# Side-chain swaps in an antibody Fv modelled against a fungal GSKIP domain protein

The target is a GSKIP domain-containing protein from Tricholomatineae, with the sequence: MCSSDSPTHFFADELRRALAEQSFGLQTFHITTTENLHAKASATLLEGDEITISLTIRGYSVESNKPTVLSNLDDTVFESVENLLQSVSPKYEMKRHERWVRKLEGLLSVE

The starting binder is an antibody Fv of 221 residues: VH: EVQLQQSGPELVQPGASVKISCKTSGYTFTDSDMHWVKQSHGKSLEWIGGIYPKFGLTSYKQSFKDKATLTVDKSSSTAYMELNSLTSEDSAVYYCATDRGAYWGQGTLVTVSA VL: DILLTQSPAILSVSPGERVSFSCRASQSVYLSLHWFQQRINGSPRLLIEYADLLESGIPSRFSGSGSGTDFTLTINSVESEDIADYYCQQDDELPHTFGSGTKLEIK

Computed backbone of the complex, before any changes:
């Protein structure tokens, strides 16, 4: 078997792929932790804030290095990175909405 | 194992239509979009359009909007592309492909005789 | 439509050499740039998705890099089985587009 993949790369690869798909809505990101059952990434939001995103078998979660006014995100597990980013980044939501409109225009062909 | 099996080669006259099938197996048909790609001899790949089988929604490159029609049959997990009003410029190999090109059909050669 | 410009059109190298393929986009595609190999008489084969993610089953001698508008595919030690055409493709915006391709020849 010539694959370079190992069990310890699965969550990191999935996290990288999920964030790469959303790169239109981020300044930058990079994987910071690669473990067998756990991966983390640092992401700089369009707002300029930096957050840590964690992926496990349970899903995506956020760890923030800044004070939060609301602590309801501390234990929240998201099914997708999109849902996570929508909850923490108004500029991401604006960009996602703009792209959705363009995609919808392409999908509404005459039947 | 995911497989996309396309219908066989077509030799057709100008002005005719052809309907190419792409039968899928090894994944849930409604969970992935299906894309169609044209490759003329000695030329690059050209995206024709895509269809989202769950909703039957289509998107086409503008130059193919009046040339190609994409459909699906969910009960047989099969995607179709119909090309109409064929000319020699439509002679090419046509591929179906899933989700970012992770899986491709074997290609269907369409030859439009002069 | 987003134009993908691949250069050079032909790369001719000896076995064991390192080779790099260039793909430049006419506007940012962020990380939504994918690389395909097509051997003679074959269907395209996905090598790299999202600029640098190596597909399962692809040899580790293949790697990808870049973001935005400038992307590179690299084979660090070319083997005879790598003779093929290589294409970049973007799916950031509709219509999806492919580059014109680079042919790899082995001396």
């Amino acid at each position: 078997m010539c694959s370079s993949d190992s069990p310890t790369h699965f969550f990191a690869d999935e996290l990288r792929r999920a964030l790469a798909e959303q790169s239109f809505g981020l300044q930058t990101f990079h994987i910071t932790t690669t473990e067998n059952l756990h991966a983390k990434a640092s992401a700089t939001l369009l707002e300029g804030d930096e957050i840590t995103i964690s992926l496990t078998i349970r899903g995506y979660s956020v760890e923030s290095n800044k004070p939060t006014v609301l602590s309801n995100l501390d234990d929240t597990v998201f099914e997708s990175v999109e849902n996570l980013l929508q909850s923490v980044s108004p500029k991401y939501e604006m960009k996602r909405h703009e792209r959705w409109v363009r995609k919808l225009e392409g999908l509404l062909s005459v039947e | 194992e995911v497989q996309l099996q396309q219908s066989g080669p077509e030799l057709v006259q100008p002005g005719a239509s052809v309907k190419i099938s792409c039968k899928t197996s090894g994944y849930t048909f409604t969970d992935s979009d299906m894309h169609w790609v044209k490759q003329s001899h000695g030329k690059s790949l050209e995206w024709i359009g895509g269809i989202y089988p769950k909703f039957g929604l289509t998107s086409y490159k503008q130059s193919f909007k009046d040339k190609a029609t994409l459909t699906v049959d969910k009960s047989s997990s099969t995607a179709y592309m119909e090309l109409n009003s064929l000319t020699s410029e439509d002679s090419a190999v046509y591929y179906c492909a899933t989700d970012r090109g992770a899986y491709w059909g074997q290609g269907t050669l369409v030859t439009v005789s002069a | 439509d987003i134009l993908l410009t691949q250069s050079p059109a032909i790369l001719s190298v000896s076995p064991g050499e390192r080779v790099s393929f260039s793909c430049r986009a006419s506007q940012s595609v962020y990380l939504s740039l994918h690389w395909f190999q097509q051997r003679i008489n074959g269907s395209p084969r996905l090598l790299i998705e999202y600029a640098d993610l190596l597909e399962s089953g692809i040899p580790s001698r293949f790697s990808g890099s870049g973001s935005g508008t400038d992307f590179t595919l690299t084979i660090n030690s070319v083997e005879s089985e790598d003779i093929a055409d290589y294409y970049c493709q973007q799916d950031d915006e509709l219509p999806h587009t492919f580059g014109s391709g680079t042919k790899l020849e082995i001396k």

Heavy- and light-chain residues carry the prefixes H: and L:, and target residues carry none. Numbering is sequential along each chain and follows no antibody scheme. Nothing here is measured in a laboratory: all structures and outcomes are computed predictions.

The site has two parts. In one, a helix bearing R16, R17, A20 and E21 runs into a loop at S23 and F24, with F29 on a nearby strand. In the other, a basic helix bearing K95, R99, R102 and K103 leads past G106 into a largely hydrophobic tail, L107 to V110. The light chain makes most of the starting contacts. Each mutant is built on and compared with the reference, the best design so far, which is initially the starting Fv.

## L:E49→T/L:L94→T

This mutant is predicted to bind more weakly than the reference. Framework residue L:E49 packs against R17 and forms a salt bridge with it, while L:L94 in CDR-L3 rests on G106. Neither threonine keeps a steady contact, and L:Y50 also loses its packing against R17. Threonine is uncharged and probably too short to replace either residue, although the cost cannot be divided between the swaps.

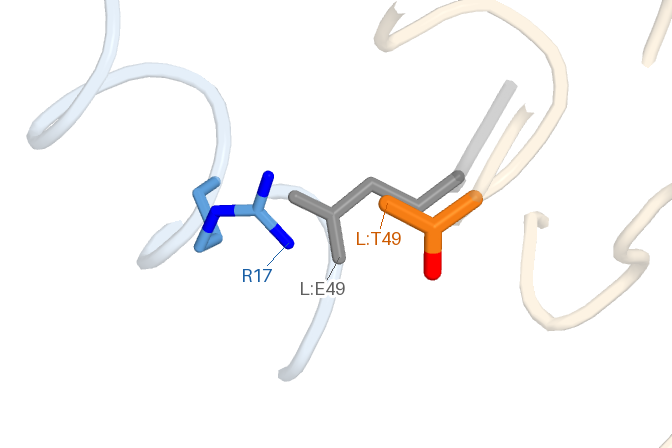
L:E49→T beside R17, with the old side chain in gray, the new one in orange and the target in blue. Here and below, any dashes link polar atoms that lie close in one sampled model; some don't hold up in repeat predictions, and the text doesn't count them.

## L:D92→W

Carrying L:D92→W, the binder is severely impaired in predicted binding. In the reference, this CDR-L3 aspartate holds R99 through a salt bridge and a backbone hydrogen bond, whereas the mutant cannot be placed reliably on the target. Lost charge pairing, the bulk of the indole ring, or both could be responsible.

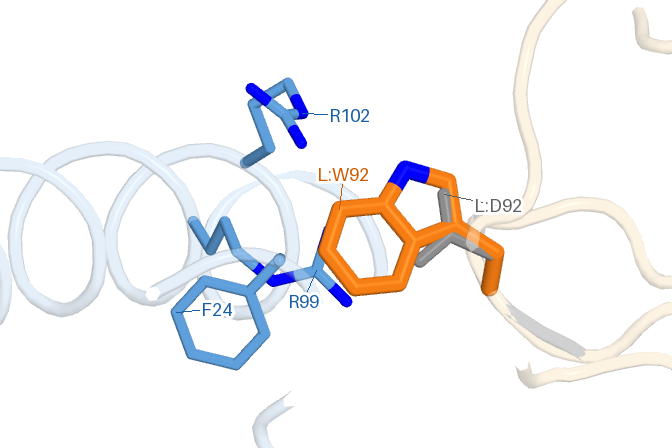
L:D92→W, laid onto the reference pose, with F24, R99 and R102.

## H:Y52→E/H:S59→T/H:R100→L/L:Y30→F

The computed affinity of this mutant shows no real departure from the reference, and the swaps are not kept. Heavy positions 52 and 100 lack steady contacts before and after. H:T59 still lies against L107 but loses the serine's hydrogen bond to the G106 backbone, and L:F30 meets S23 and F24 as the tyrosine does. The hydroxyl of L:Y30 seems dispensable here, although the pose shifts and opposing effects could cancel.

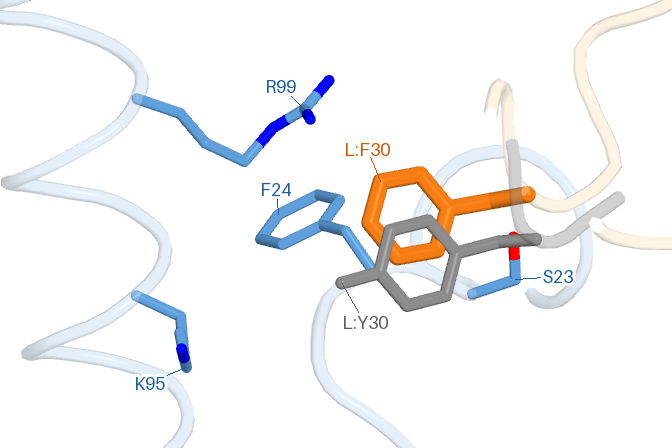
L:Y30→F with S23, F24, K95 and R99.

## L:Y30→E/L:L31→F

The expectation is that this pair greatly weakens binding. Both residues belong to CDR-L1: L:Y30 covers S23 and F24, while L:L31 sits among A20, S23 and F29 and makes a backbone hydrogen bond to S23. No trustworthy arrangement emerges for the mutant. Glutamate may be a poor partner for F24, and phenylalanine may crowd the leucine's space, but the pair does not separate these possibilities.

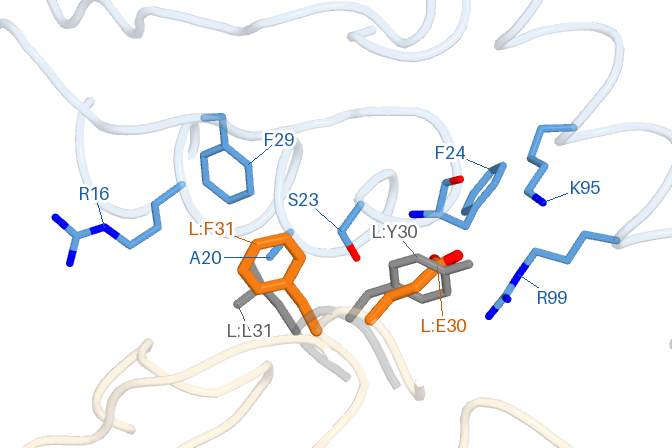
L:Y30→E/L:L31→F with target residues including A20, S23, F24 and F29.

## L:L31→M/L:D92→S

Assessed against the target, this mutant is predicted to bind far less strongly than the reference. Its position is too uncertain for new contacts to be read. Serine cannot reproduce the salt bridge to R99, and flexible methionine may fit against A20 and F29 less well than branched leucine. Either change could account for the decline.

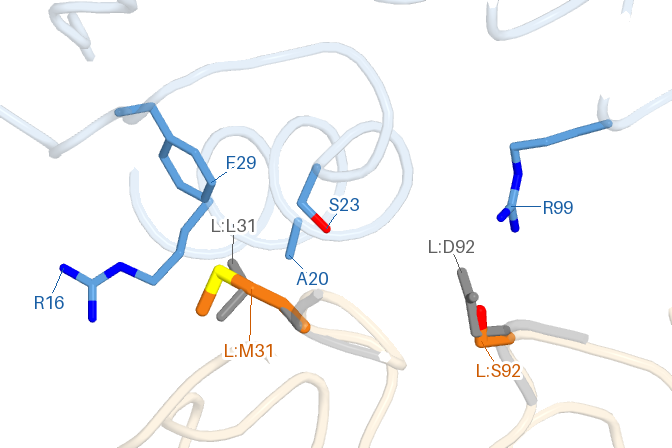
L:L31→M/L:D92→S with R16, A20, S23, F29 and R99.

## H:S59→F/L:Y30→L

In terms of modelled binding, these swaps make the binder inferior to the reference. H:F59 still touches L107 but has no hydroxyl to offer the G106 backbone. L:L30 retains contact with S23 and F24, yet neighbouring L:L31 loses its backbone hydrogen bond to S23. An aromatic ring at light position 30 may help to seat the loop, though the heavy-chain swap could also carry the cost.

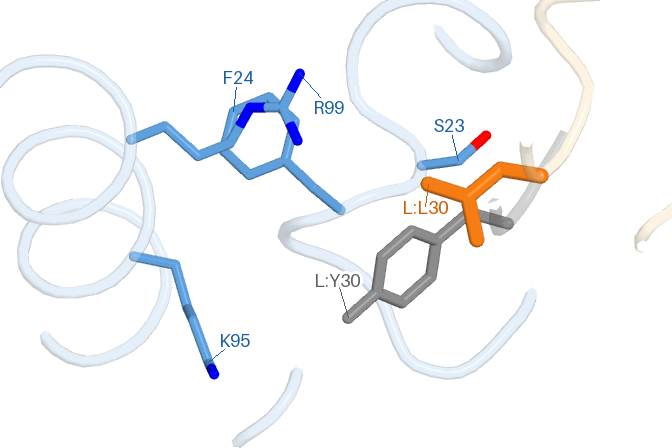
L:Y30→L with S23, F24, K95 and R99.

## H:T58→N/L:S56→H/L:D92→Q/L:E93→Q

Predicted affinity declines steeply from the reference, and the mutant has no well-defined placement. Beforehand, H:T58 only grazes G106 to S109, L:E93 only grazes R102, and L:S56 has no steady partner. The firmest interaction at stake is therefore the salt bridge from L:D92 to R99, which neutral glutamine cannot make. Every mutant lacking this aspartate has fared badly, suggesting that its charge matters without isolating it here.

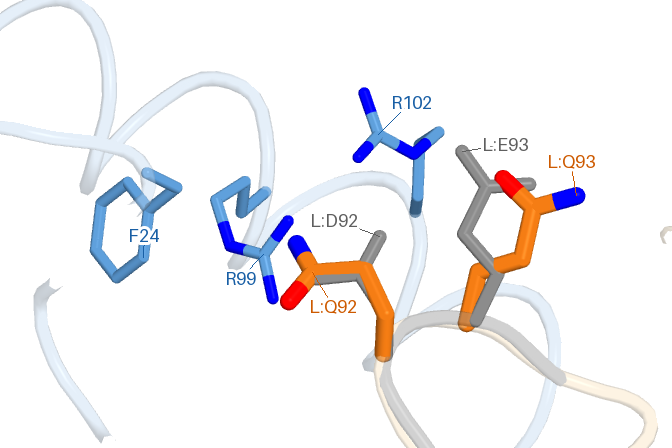
L:D92→Q/L:E93→Q, laid onto the reference pose, with F24, R99 and R102.

## L:Y30→I/L:D52→Y

With these swaps, the binder is predicted to be heavily impaired relative to the reference. Isoleucine removes the ring lying on S23 and F24, and tyrosine removes the CDR-L2 carboxylate paired with R16. The resulting complex is too uncertain to interpret, but disturbing both loops together may be more than this interface tolerates.

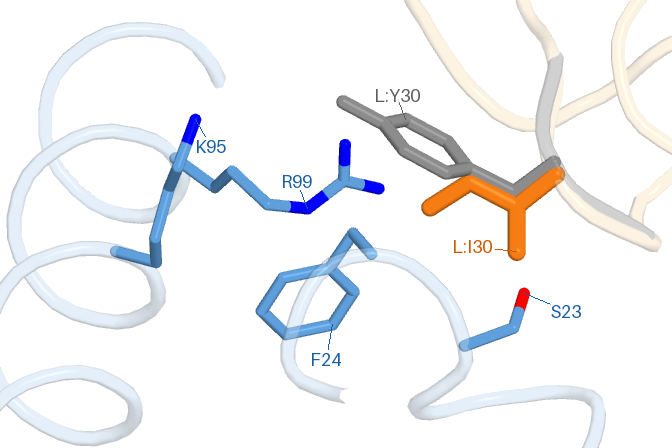
L:Y30→I, laid onto the reference pose, with S23, F24, K95 and R99.

## L:L31→F

On its own, L:L31→F brings a large fall in computed affinity and leaves no dependable binding geometry. The swap is thus damaging even without the glutamate that accompanied it earlier. Since leucine and phenylalanine are both hydrophobic, shape is the likely issue: the space bounded by A20, S23 and F29 appears unable to take a broad, rigid ring.

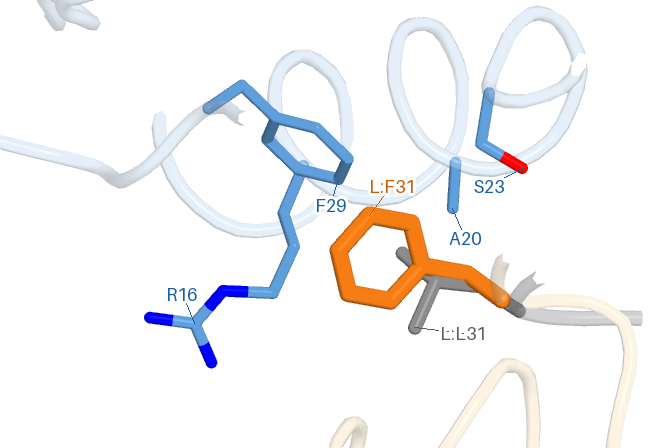
L:L31→F with R16, A20, S23 and F29.

## H:Y52→F/H:T58→L

These CDR-H2 swaps are expected to strengthen binding, and the mutant becomes the reference. H:F52 packs against L107, where the tyrosine has no steady contact. H:L58 replaces a glancing touch with packing on L108 and V110 and a main-chain hydrogen bond to L108. Nearby, the backbones of H:G56 and V110 pair up and H:Y60 reaches L108, although H:S59 gives up its contact with L107.

The added nonpolar surface plausibly draws the target's tail alongside the loop, close enough for strand-like hydrogen bonding. The credit belongs to the two swaps jointly.

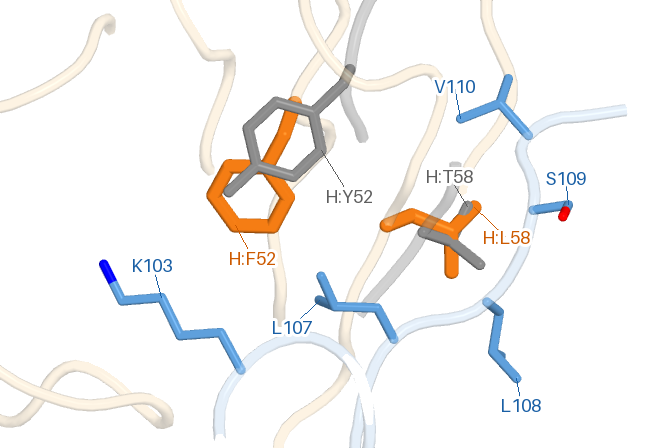
H:Y52→F/H:T58→L with K103, L107, L108, S109 and V110.

## L:S32→H

This mutant is modelled as binding the target more strongly than the reference, and the swap is carried forward. The CDR-L1 serine makes no lasting contact, whereas histidine lies against E21 and hydrogen-bonds to its backbone. Carbonyl groups near the end of a helix often lack partners within it, and the imidazole seems long enough to reach one that serine cannot.

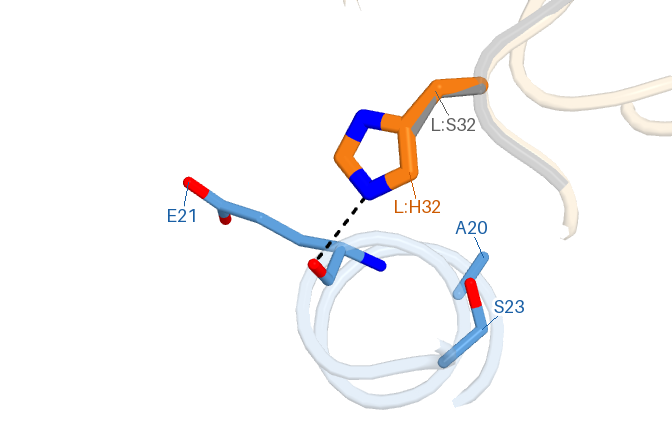
L:S32→H with A20, E21 and S23.

## H:R100→K/L:E55→A

In predicted binding, this pair leaves the binder on par with the reference, and it is not retained. H:R100 in CDR-H3 now sits near the like-charged R17, while the lysine has no steady target contact. Light position 55 has none with either residue. Any relief of repulsion is apparently too small to register or is offset by the other swap.

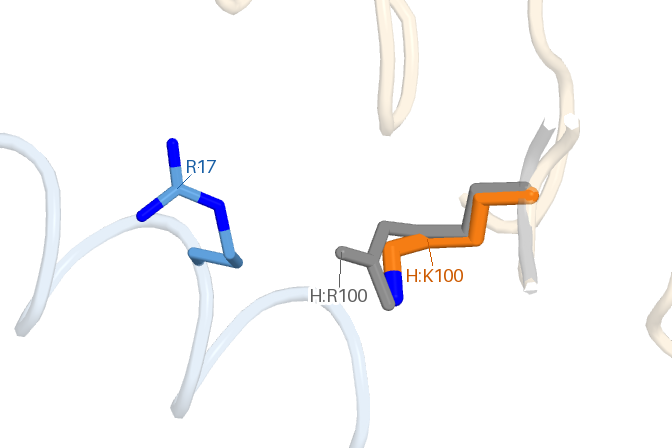
H:R100→K with R17.

## H:T28→N/H:P53→I/H:F55→L/H:R100→K

Set against the reference, this mutant is predicted to bind more tightly, and all four swaps are carried forward. H:L55 in CDR-H2 packs against target W100, which the phenylalanine does not steadily reach, and L:H32 gains a hydrogen bond to the A20 backbone. Heavy positions 28 and 53 remain without steady contacts, and lysine again removes the close approach of like charges at R17.

The leucine contact is the most visible explanation, particularly as the lysine swap was part of a neutral pair before. Replacing a proline can also reshape a loop, however, so no single swap can be credited.

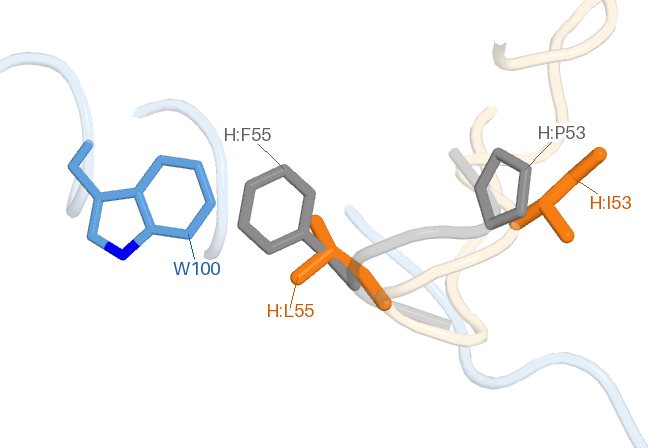
H:P53→I/H:F55→L with target W100.

## H:F52→Y/L:Y50→R

Bearing these swaps, the binder is greatly impaired in computed binding and has no credible placement. The heavy swap returns a hydroxyl to the ring touching L107. The light swap replaces a CDR-L2 tyrosine that lies across R17, A20 and E21 and makes a backbone hydrogen bond to R16. Because the starting Fv accommodates H:Y52, suspicion falls mainly on the arginine, which would put positive charge beside R16 and R17, though it is not tested alone.

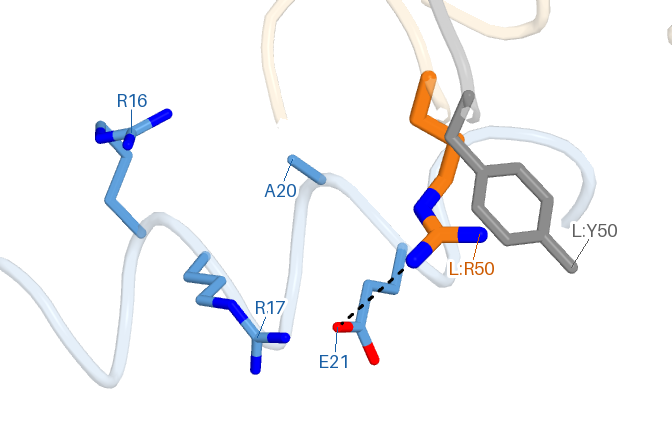
L:Y50→R with R16, R17, A20 and E21.

## H:I51→K

Modelled affinity for H:I51→K declines from the reference. Isoleucine and lysine both merely brush V110, so the local contacts do not explain the result. In the other chain, L:H32 loses its hydrogen bond to A20, which suggests that a charge at this CDR-H2 position may alter how the Fv sits.

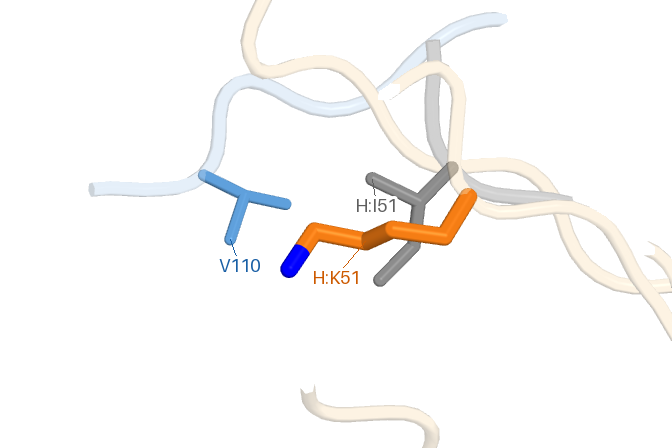
H:I51→K with V110.

## L:D52→W

The prediction is that L:D52→W weakens binding. Tryptophan finds new packing against F29, but the salt bridge to R16 disappears, as does the backbone hydrogen bond from L:Y50 to that arginine. An extra hydrophobic contact seemingly does not repay the loss of the polar interactions holding R16.

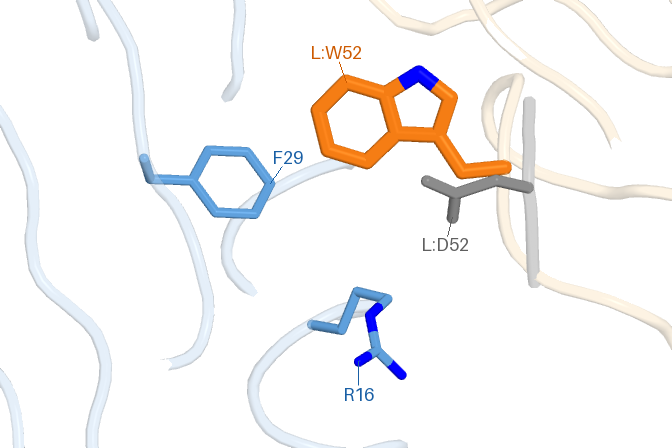
L:D52→W with R16 and F29.

## H:L57→V

This mutant is computed to bind the target less strongly than the reference. Leucine rests on L107, whereas valine only skims L107 and L108. The effect spreads along CDR-H2: the main-chain hydrogen bonds from H:G56 to V110 and from H:L58 to L108 are lost, together with the packing of H:L58 on V110. The leucine's extra reach probably helps to keep the tail aligned with the loop.

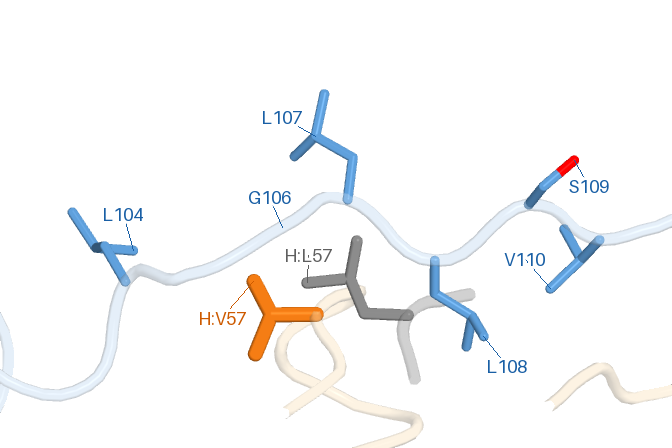
H:L57→V with L104 and G106 to V110.

## L:H32→N

As far as predicted binding goes, L:H32→N makes the binder inferior to the reference. Histidine hydrogen-bonds to the backbones of A20 and E21 and packs against E21, while asparagine makes only marginal contact with A20. L:Y30 also loses a hydrogen bond to K95. As serine and asparagine can both donate hydrogen bonds, the advantage of histidine probably lies in its reach and ring shape.

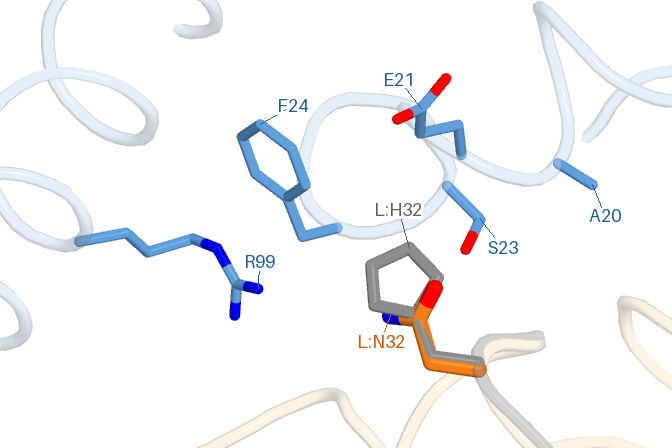
L:H32→N with A20, E21, S23, F24 and R99.

## The resulting design and the target's preferences

The best design is H:T28→N/H:Y52→F/H:P53→I/H:F55→L/H:T58→L/H:R100→K/L:S32→H. It is predicted to bind far better than the starting Fv, with a confidently modelled interface.

Its sequence is: VH: EVQLQQSGPELVQPGASVKISCKTSGYNFTDSDMHWVKQSHGKSLEWIGGIFIKLGLLSYKQSFKDKATLTVDKSSSTAYMELNSLTSEDSAVYYCATDKGAYWGQGTLVTVSA VL: DILLTQSPAILSVSPGERVSFSCRASQSVYLHLHWFQQRINGSPRLLIEYADLLESGIPSRFSGSGSGTDFTLTINSVESEDIADYYCQQDDELPHTFGSGTKLEIK

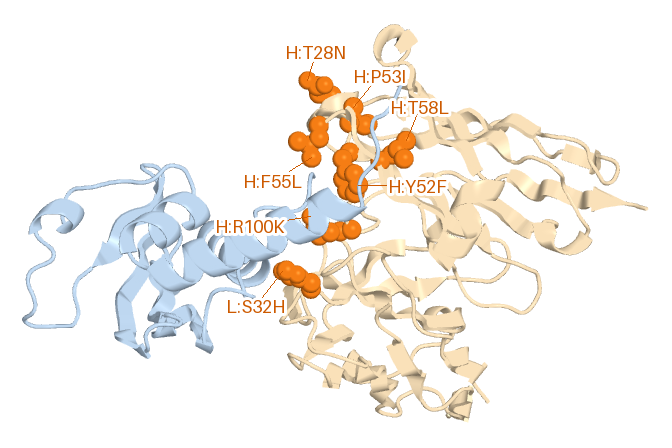
The whole final complex, with the target in pale blue, the binder in pale orange and the side chains that differ from the start as orange spheres.

The predictions favor a light chain that meets the target's arginines with acids: L:D52 at R16, L:E49 at R17 and L:D92 at R99. L:E93 also pairs with R102 in the final complex, though its contribution is not isolated. Around A20 to F29, they favor closely fitted side chains, namely leucine at light position 31, histidine at 32 to reach the backbone of A20 and E21, and, on less direct evidence, aromatic rings at 30 and 50.

For the heavy chain, they favor a nonpolar CDR-H2, with H:F52 and H:L57 on L107, H:L58 on L108 and V110, and H:L55 on W100, accompanied by main-chain pairing with the tail. The changes to avoid are removing the paired acids, placing a bulky ring at light position 31, shortening H:L57 or L:H32, and introducing positive charge at heavy position 51 or, probably, light position 50.